Biochemist: The site on small ribosomal subunit protein bS20 is mostly helical and crowded with lysine and arginine, with some hydrophobic side chains and a glutamate among them. How does a nanobody satisfy both the charges and the nonpolar surface?

Target: MATHRSAEKRDRQNKKRRARNAAVKSQTKTEIKKVLAAVESKDGESSERALKAAVRVIKKAASKGVYHKNNASRKVSRLTRKVAALKKA

Starting nanobody: QVQLVESGGGLVQAGGSLRLSCAASGSVSSVIMYGWYRQAPGKERELVAAIDDEGSRTYYADSVKGRFTISRDNAKNTVYLQMNSLKPEDTAVYYCAAILDDDLEYYWGQGTQVTVSS

Here is the predicted structure of the unmutated complex.
Amino acid sequence: MATHRSAEKRDRQNKKRRARNAAVKSQTKTEIKKVLAAVESKDGESSERALKAAVRVIKKAASKGVYHKNNASRKVSRLTRKVAALKKA
Amino acid sequence: QVQLVESGGGLVQAGGSLRLSCAASGSVSSVIMYGWYRQAPGKERELVAAIDDEGSRTYYADSVKGRFTISRDNAKNTVYLQMNSLKPEDTAVYYCAAILDDDLEYYWGQGTQVTVSS
Repeated sequence: MATHRSAEKRDRQNKKRRARNAAVKSQTKTEIKKVLAAVESKDGESSERALKAAVRVIKKAASKGVYHKNNASRKVSRLTRKVAALKKA
Repeated sequence: QVQLVESGGGLVQAGGSLRLSCAASGSVSSVIMYGWYRQAPGKERELVAAIDDEGSRTYYADSVKGRFTISRDNAKNTVYLQMNSLKPEDTAVYYCAAILDDDLEYYWGQGTQVTVSS
């Protein structure tokens, strides 16, 4: 069986990785919610600013492996379409 | 995937009240926002109220502020819309919607009719 200290080290590293991934997911959700809220308020400038911030965070999350590349691309595309719909009028 | 079932619609006189319910099942842990939308004959579907997955952020259309309240019961995975001081202009089919984090797609219920008579 693995030594007590080796098991403790692996457990600490696993907990640290899970916490980091959860934090990145939480930050990403927060930025997405900001886009959705701005779109619902029909505020075009706030929506564009929120979209740029969300795109940066989504792409960064994908580069860290938190989201699959295709998932990140879908999130960006769908948010962009929601903001573009406000400018149509 | 998430499934949404609305209930509570009906006929009510102007000034009256109704409470709509939306029961969610399936991938409910993936939902980041719930919303109530409505569509009147000849009009586009419009957002009425929204609430996030934590219950901490709400949004209301200007036309319903102060009259409608969105809320959640997390234990039952149910979203409510309390509609007070109803007006004939509120007559519409009301839809519950959910937006999932993983794909940001809208999932819709089948809708419930609300008719407000003058």

Structural biologist: We can follow that variant by variant, comparing each with the parent, the best design so far. Every structure and outcome here is a prediction, unconfirmed by experiment. Numbering runs sequentially along each chain, without an antibody scheme.

Biochemist: Take I99V. In the binder's CDR3, Ile99 rests against target Leu36.

Structural biologist: The calculation sees essentially no difference, so the parent stays. Valine only grazes Leu36, which suggests that close packing here adds little.

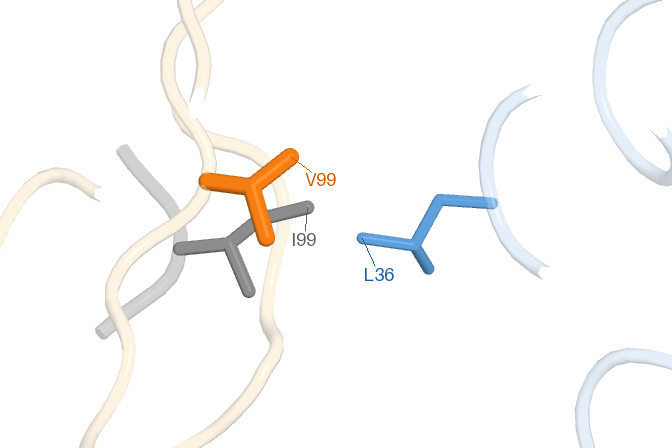
I99V beside target Leu36, with the old side chain in gray, the new one in orange and the target in blue. Only one of the repeated predictions is pictured each time, with dashes for its possible hydrogen bonds; the text counts only contacts that most of the models share.

Biochemist: What about I99F+D102S+Y106V, all in CDR3? Besides Ile99 on Leu36, binder Asp102 brushes target Asn71 and Lys75, and binder Tyr106 brushes target Glu40 and Lys82.

Structural biologist: It comes out behind in the prediction, with no reliable binding arrangement. Phenylalanine might crowd Leu36, but the mutations can't be separated.

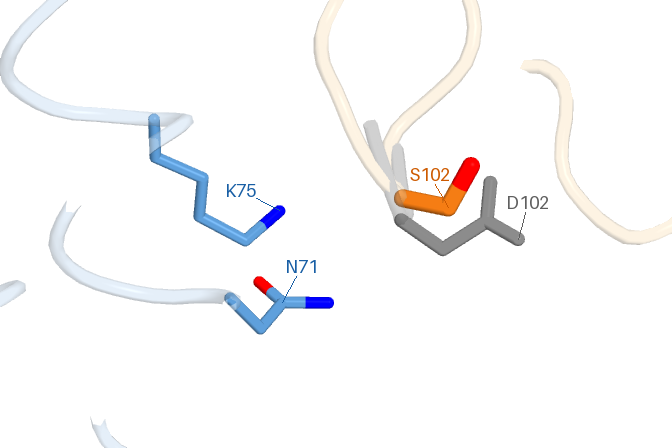
D102S with target Asn71 and Lys75.

Biochemist: And E54M+L104F? Binder Glu54 in CDR2 just reaches target Lys33, while Leu104 in CDR3 lies against target Ile32, Lys75 and Leu79.

Structural biologist: This is a poorer predicted binder, and its placement is uncertain. A rigid ring may not fit where leucine does, though removing an acid near lysine could also matter.

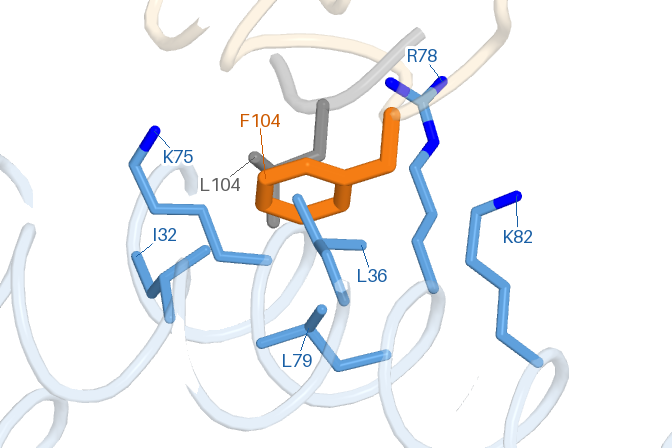
L104F with target Ile32, Leu36, Lys75, Arg78, Leu79 and Lys82.

Biochemist: I32Q+D102Y+L104Y changes those same Asp102 and Leu104 contacts, plus the binder's Ile32, which sits in CDR1 against target Lys29.

Structural biologist: The calculation disfavors it and settles on no clear complex. Added bulk in CDR3 and a polar amide in CDR1 are both plausible causes.

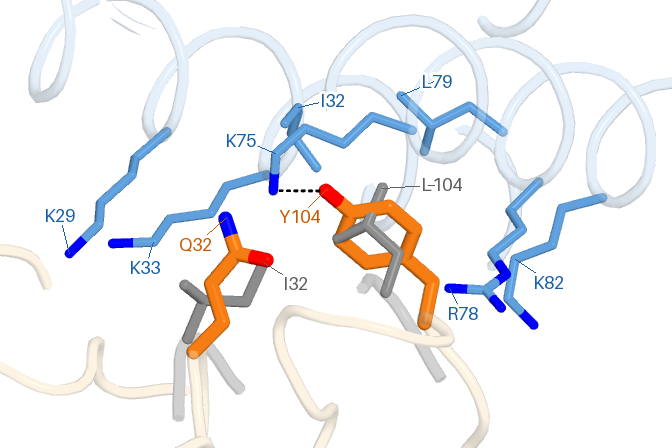
L104Y and I32Q with target Lys29, Ile32, Lys33, Lys75, Arg78, Leu79 and Lys82.

Biochemist: How does D52E+D102T fare? Binder Asp52 in CDR2 lies against target Lys33 and forms a salt bridge with it, while Asp102 has only its glancing contacts.

Structural biologist: It falls behind the parent, without a trustworthy pose. Glutamate keeps the charge but may reach too far, or the branched threonine may disturb CDR3.

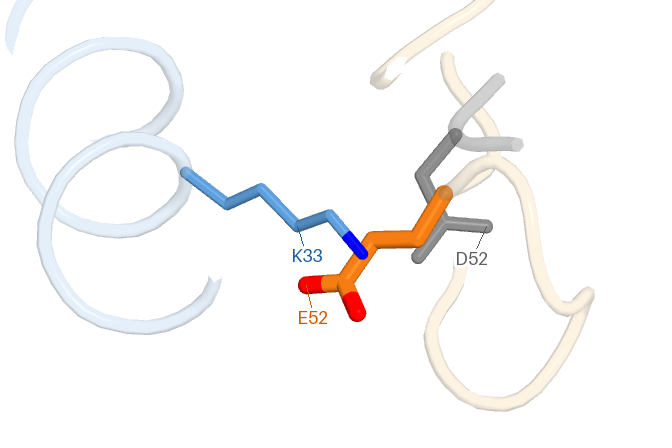
D52E with target Lys33.

Biochemist: Then I99V+D101A. Ile99 meets Leu36, and binder Asp101 in CDR3 touches target Lys29 and holds target Lys75 through a salt bridge and a backbone hydrogen bond.

Structural biologist: The pair is disfavored, and the docking is unresolved. Since I99V alone is neutral, D101A is the likelier cause. Alanine gives up the charge and offers little surface in return.

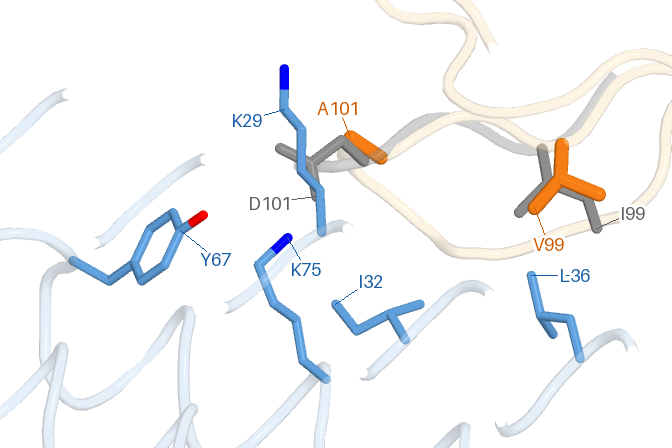
D101A and I99V with target Lys29, Ile32, Leu36, Tyr67 and Lys75.

Biochemist: What does Y106H do alone? The binder's tyrosine only skims target Glu40 and Lys82.

Structural biologist: It comes out ahead in the prediction and becomes the parent. His106 forms a hydrogen bond to Glu40, so the gain probably comes from turning a marginal contact into a defined polar one.

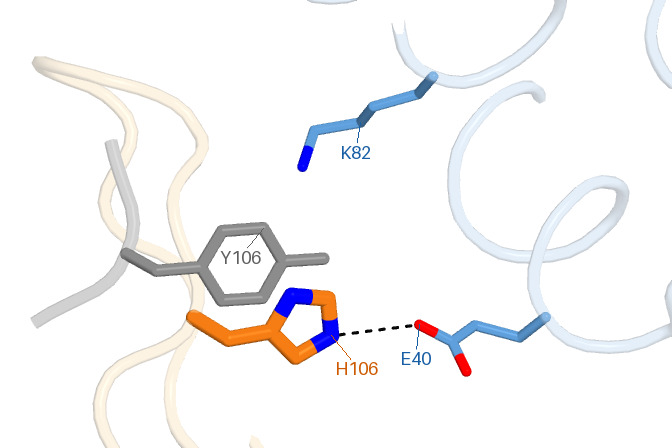
Y106H with target Glu40 and Lys82.

Biochemist: On that parent, D52G removes the binder side chain that pairs with target Lys33.

Structural biologist: That is a far poorer predicted binder, with no dependable pose. The mutation stands alone, so position 52 matters here. The cause could be lost contact with Lys33, or glycine loosening CDR2.

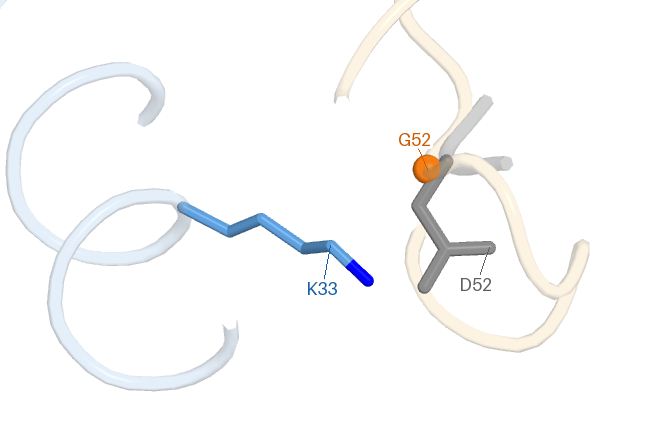
D52G with target Lys33.

Biochemist: Consider M33R+D101F. In this parent, binder Met33 in CDR1 lies on target Lys33, and Asp101 has its salt bridge and backbone hydrogen bond to target Lys75.

Structural biologist: The calculation strongly favors it, and both mutations carry forward. Binder Arg33 lies against target Glu40 and forms a salt bridge with it. Phe101 keeps the backbone bond and spreads across target Thr28, Lys29, Ile32, Tyr67 and Lys75. Lysine has a long hydrocarbon stem, so even a basic surface can accommodate a ring.

Nearby, binder Glu54 gains a salt bridge to target Lys33, and Asp102 a backbone hydrogen bond to Lys75. Binder Asp52 loses its hold on Lys33, so that salt bridge seems dispensable, and framework Tyr37 loses a hydrogen bond to Glu40. Neither mutation can take sole credit.

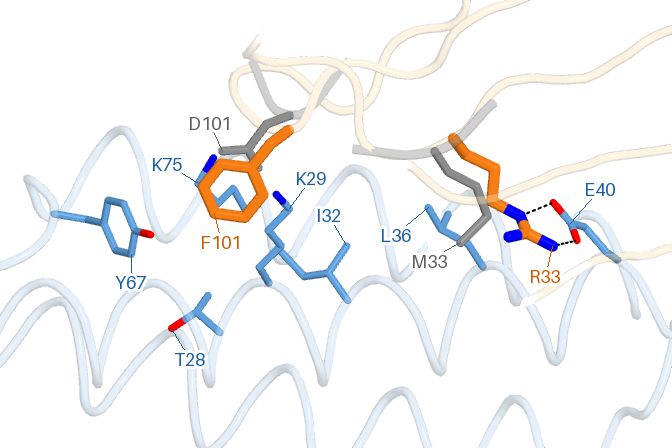
D101F and M33R with target Thr28, Lys29, Ile32, Leu36, Glu40, Tyr67 and Lys75.

Biochemist: What of F101W+L104E? Phe101 covers that patch, and binder Leu104 now touches target Lys75 and Leu79, with a backbone hydrogen bond to target Lys82.

Structural biologist: It lands far behind, and no convincing complex emerges. Tryptophan may be too large, and glutamate would put a charge against nonpolar Leu79. Either could be responsible.

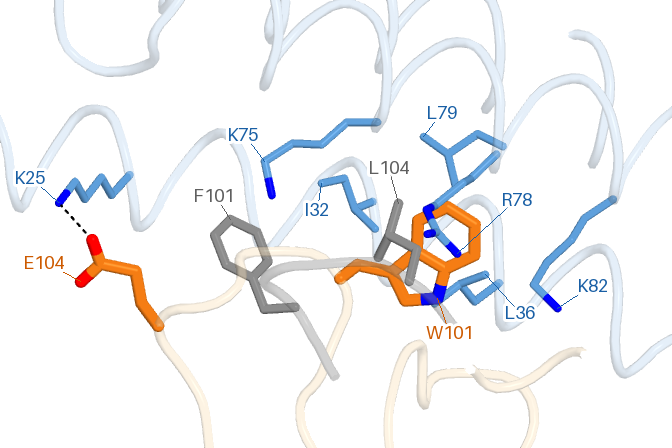
F101W and L104E with target Lys25, Ile32, Leu36, Lys75, Arg78, Leu79 and Lys82.

Biochemist: Now I32L+E54D+H106Y. Binder Ile32 contacts target Lys29 and Leu36, Glu54 pairs with target Lys33, and His106 by now only grazes target Lys82.

Structural biologist: This is a better predicted binder and the new parent. Leu32 settles against target Lys29, Ile32 and Lys33. Asp54 only brushes Lys33, and the restored Tyr106 skims target Leu36 and Lys82. Binder Arg33 adds contact with target Ala37 and Asp52 regains contact with Lys33, while binder Asp53 loses a salt bridge to Lys29 and Glu105 stops resting on target Arg78.

Leucine's shape may fit better, but it isn't tested alone. Histidine has already lost its bond to Glu40, which may be why the return to tyrosine is tolerated.

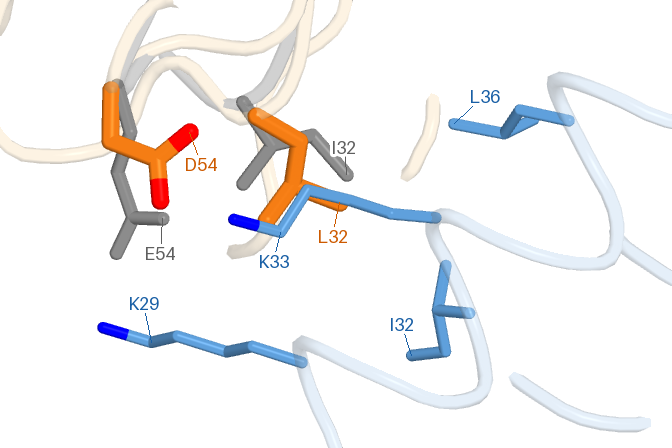
I32L and E54D with target Lys29, Ile32, Lys33 and Leu36.

Biochemist: How about L32K+Y59K? Binder Leu32 has those new contacts, and Tyr59 in CDR2 leans on target Glu40.

Structural biologist: The calculation strongly disfavors it and cannot place the binder reliably. Lysine at binder position 32 would face target Lys29 and Lys33, so repulsion is plausible, though losing the tyrosine ring may contribute.

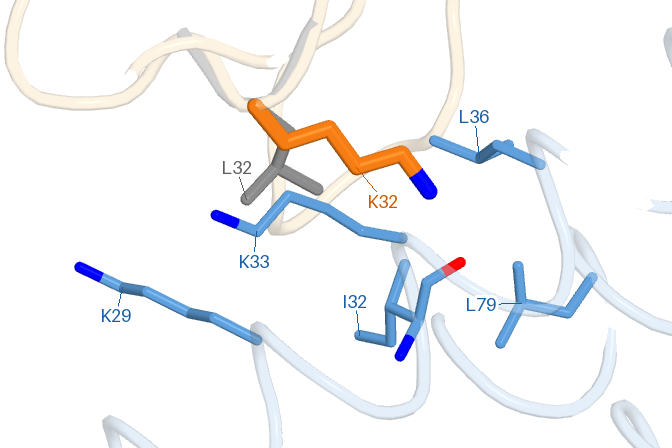
L32K, laid onto the parent's pose, with target Lys29, Ile32, Lys33, Leu36 and Leu79.

Biochemist: And R57K+L104G? Binder Arg57 in CDR2 lightly touches target Lys33, Lys34 and Ala37. Leu104 lies on target Lys75, Arg78 and Leu79, with its backbone bonded to Lys82.

Structural biologist: It comes out well behind. Lys57 has no lasting contact, and Gly104 keeps only the backbone bond. Binder Arg33 also leaves Ala37. Binder Tyr59 gains a hydrogen bond to the Glu40 backbone, and Glu105 and Tyr106 settle onto Arg78 and Lys82, but these do not compensate. Since Arg57 is peripheral, the missing leucine is the likelier cause.

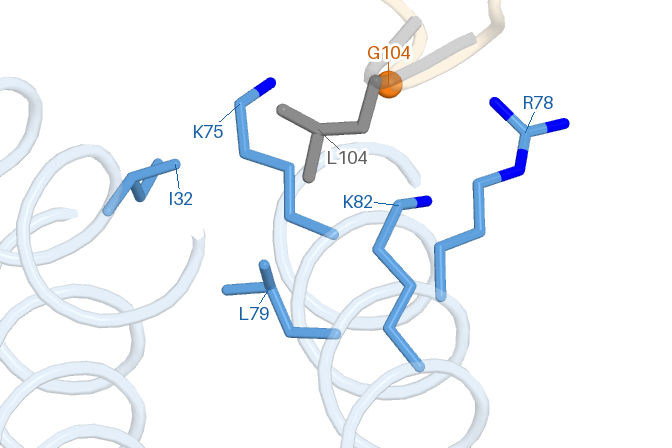
L104G with target Ile32, Lys75, Arg78, Leu79 and Lys82.

Biochemist: Take R33I+E105Q. Binder Arg33 touches target Ala37 and pairs with Glu40, while Glu105 in CDR3 forms a salt bridge with target Arg78.

Structural biologist: Predicted binding is much poorer. Ile33 lies on target Lys33 instead, and Gln105 finds no stable partner. Binder Tyr37 regains its bond to Glu40 and Asp52 its bridge to Lys33, but binder Leu32, Tyr59 and Leu104 lose contact with target Ile32, Glu40 and Arg78, respectively. Losing the charge pairs at both mutated positions probably explains the drop.

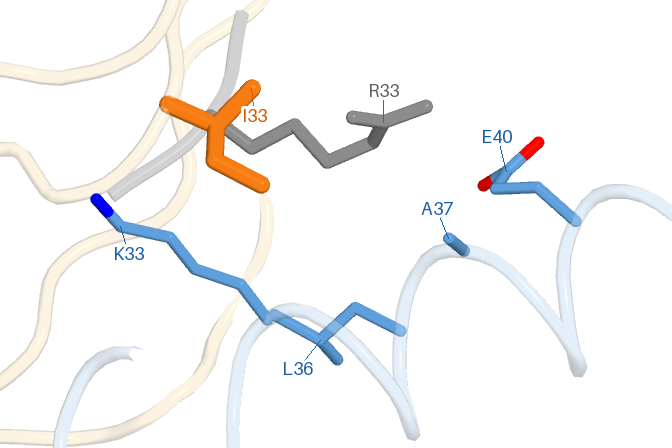
R33I with target Lys33, Leu36, Ala37 and Glu40.

Biochemist: What happens with R57G+Y59R+D102S? Binder Arg57 has its light contacts, Tyr59 rests on target Glu40, and Asp102 makes a backbone hydrogen bond to target Lys75.

Structural biologist: The prediction is about level, so the parent stays. Arg59 lies against Glu40, forms a salt bridge with it and hydrogen bonds to the backbone of target Ala37. Meanwhile Gly57 has no consistent contact, Ser102 only grazes Lys75, and binder Arg33 leaves Ala37. Gains and losses may cancel.

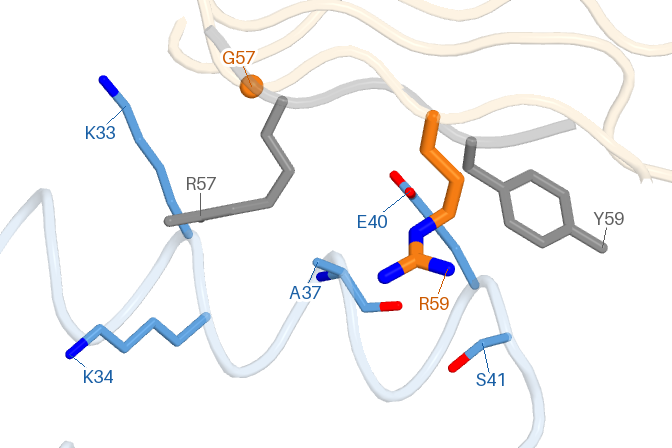
Y59R and R57G with target Lys33, Lys34, Ala37, Glu40 and Ser41.

Biochemist: And R33Q+Y59S? Both binder residues lie against target Glu40, with Arg33 also supplying the salt bridge and touching Ala37.

Structural biologist: It is heavily disfavored by the calculation. Gln33 and Ser59 each hydrogen bond to Glu40, and binder Leu104 and Glu105 gain contact with target Ile32 and Arg78, respectively. Neutral hydrogen bonds apparently cannot replace the charge pair and close packing together.

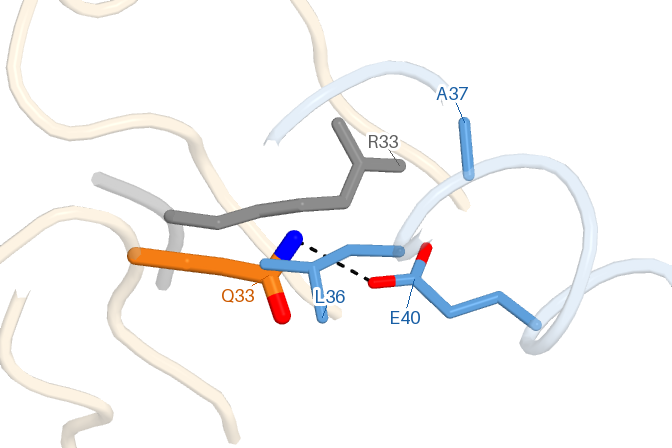
R33Q with target Leu36, Ala37 and Glu40.

Biochemist: Which design is best overall?

Structural biologist: The one carrying I32L+M33R+E54D+D101F, with position 106 back to tyrosine. It is a far better predicted binder than the start, and its interface is modelled with confidence.

Final nanobody: QVQLVESGGGLVQAGGSLRLSCAASGSVSSVLRYGWYRQAPGKERELVAAIDDDGSRTYYADSVKGRFTISRDNAKNTVYLQMNSLKPEDTAVYYCAAILFDDLEYYWGQGTQVTVSS

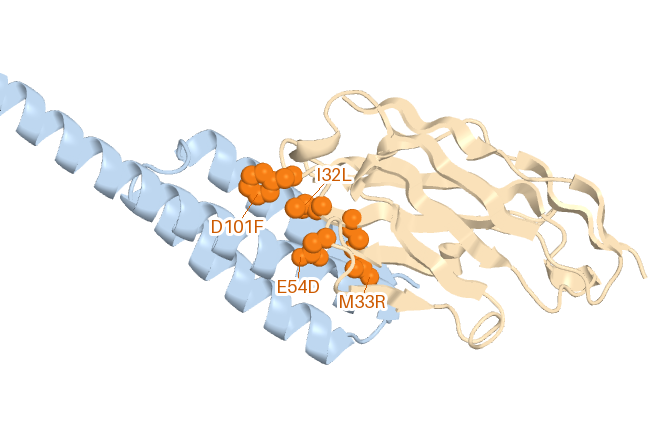
The whole final complex, with the target in pale blue, the binder in pale orange and the side chains that differ from the start as orange spheres.

Biochemist: So what does this target want from a binder?

Structural biologist: The predictions favor nonpolar packing flanked by well-placed charges, although most of the evidence comes from combined mutations. On the binder, that means phenylalanine at 101 over the patch around target Ile32 and Tyr67, leucine at 104 against target Leu79, and leucine at 32 along the stems of target Lys29 and Lys33. Binder Arg33 pairs with target Glu40, with tyrosine or arginine at 59 alongside. Binder Asp52 and Asp53 meet target Lys33, Glu105 meets target Arg78, and the CDR3 backbone bonds to target Lys75, Arg78 and Lys82.

Binder position 99 accepts valine in the starting design, and 57 and 102 look adaptable. The predictions argue against glycine at 52 and, less directly, against replacing Leu104, alanine or tryptophan at 101, polar or positive side chains at 32, and giving up the positive charge that faces target Glu40.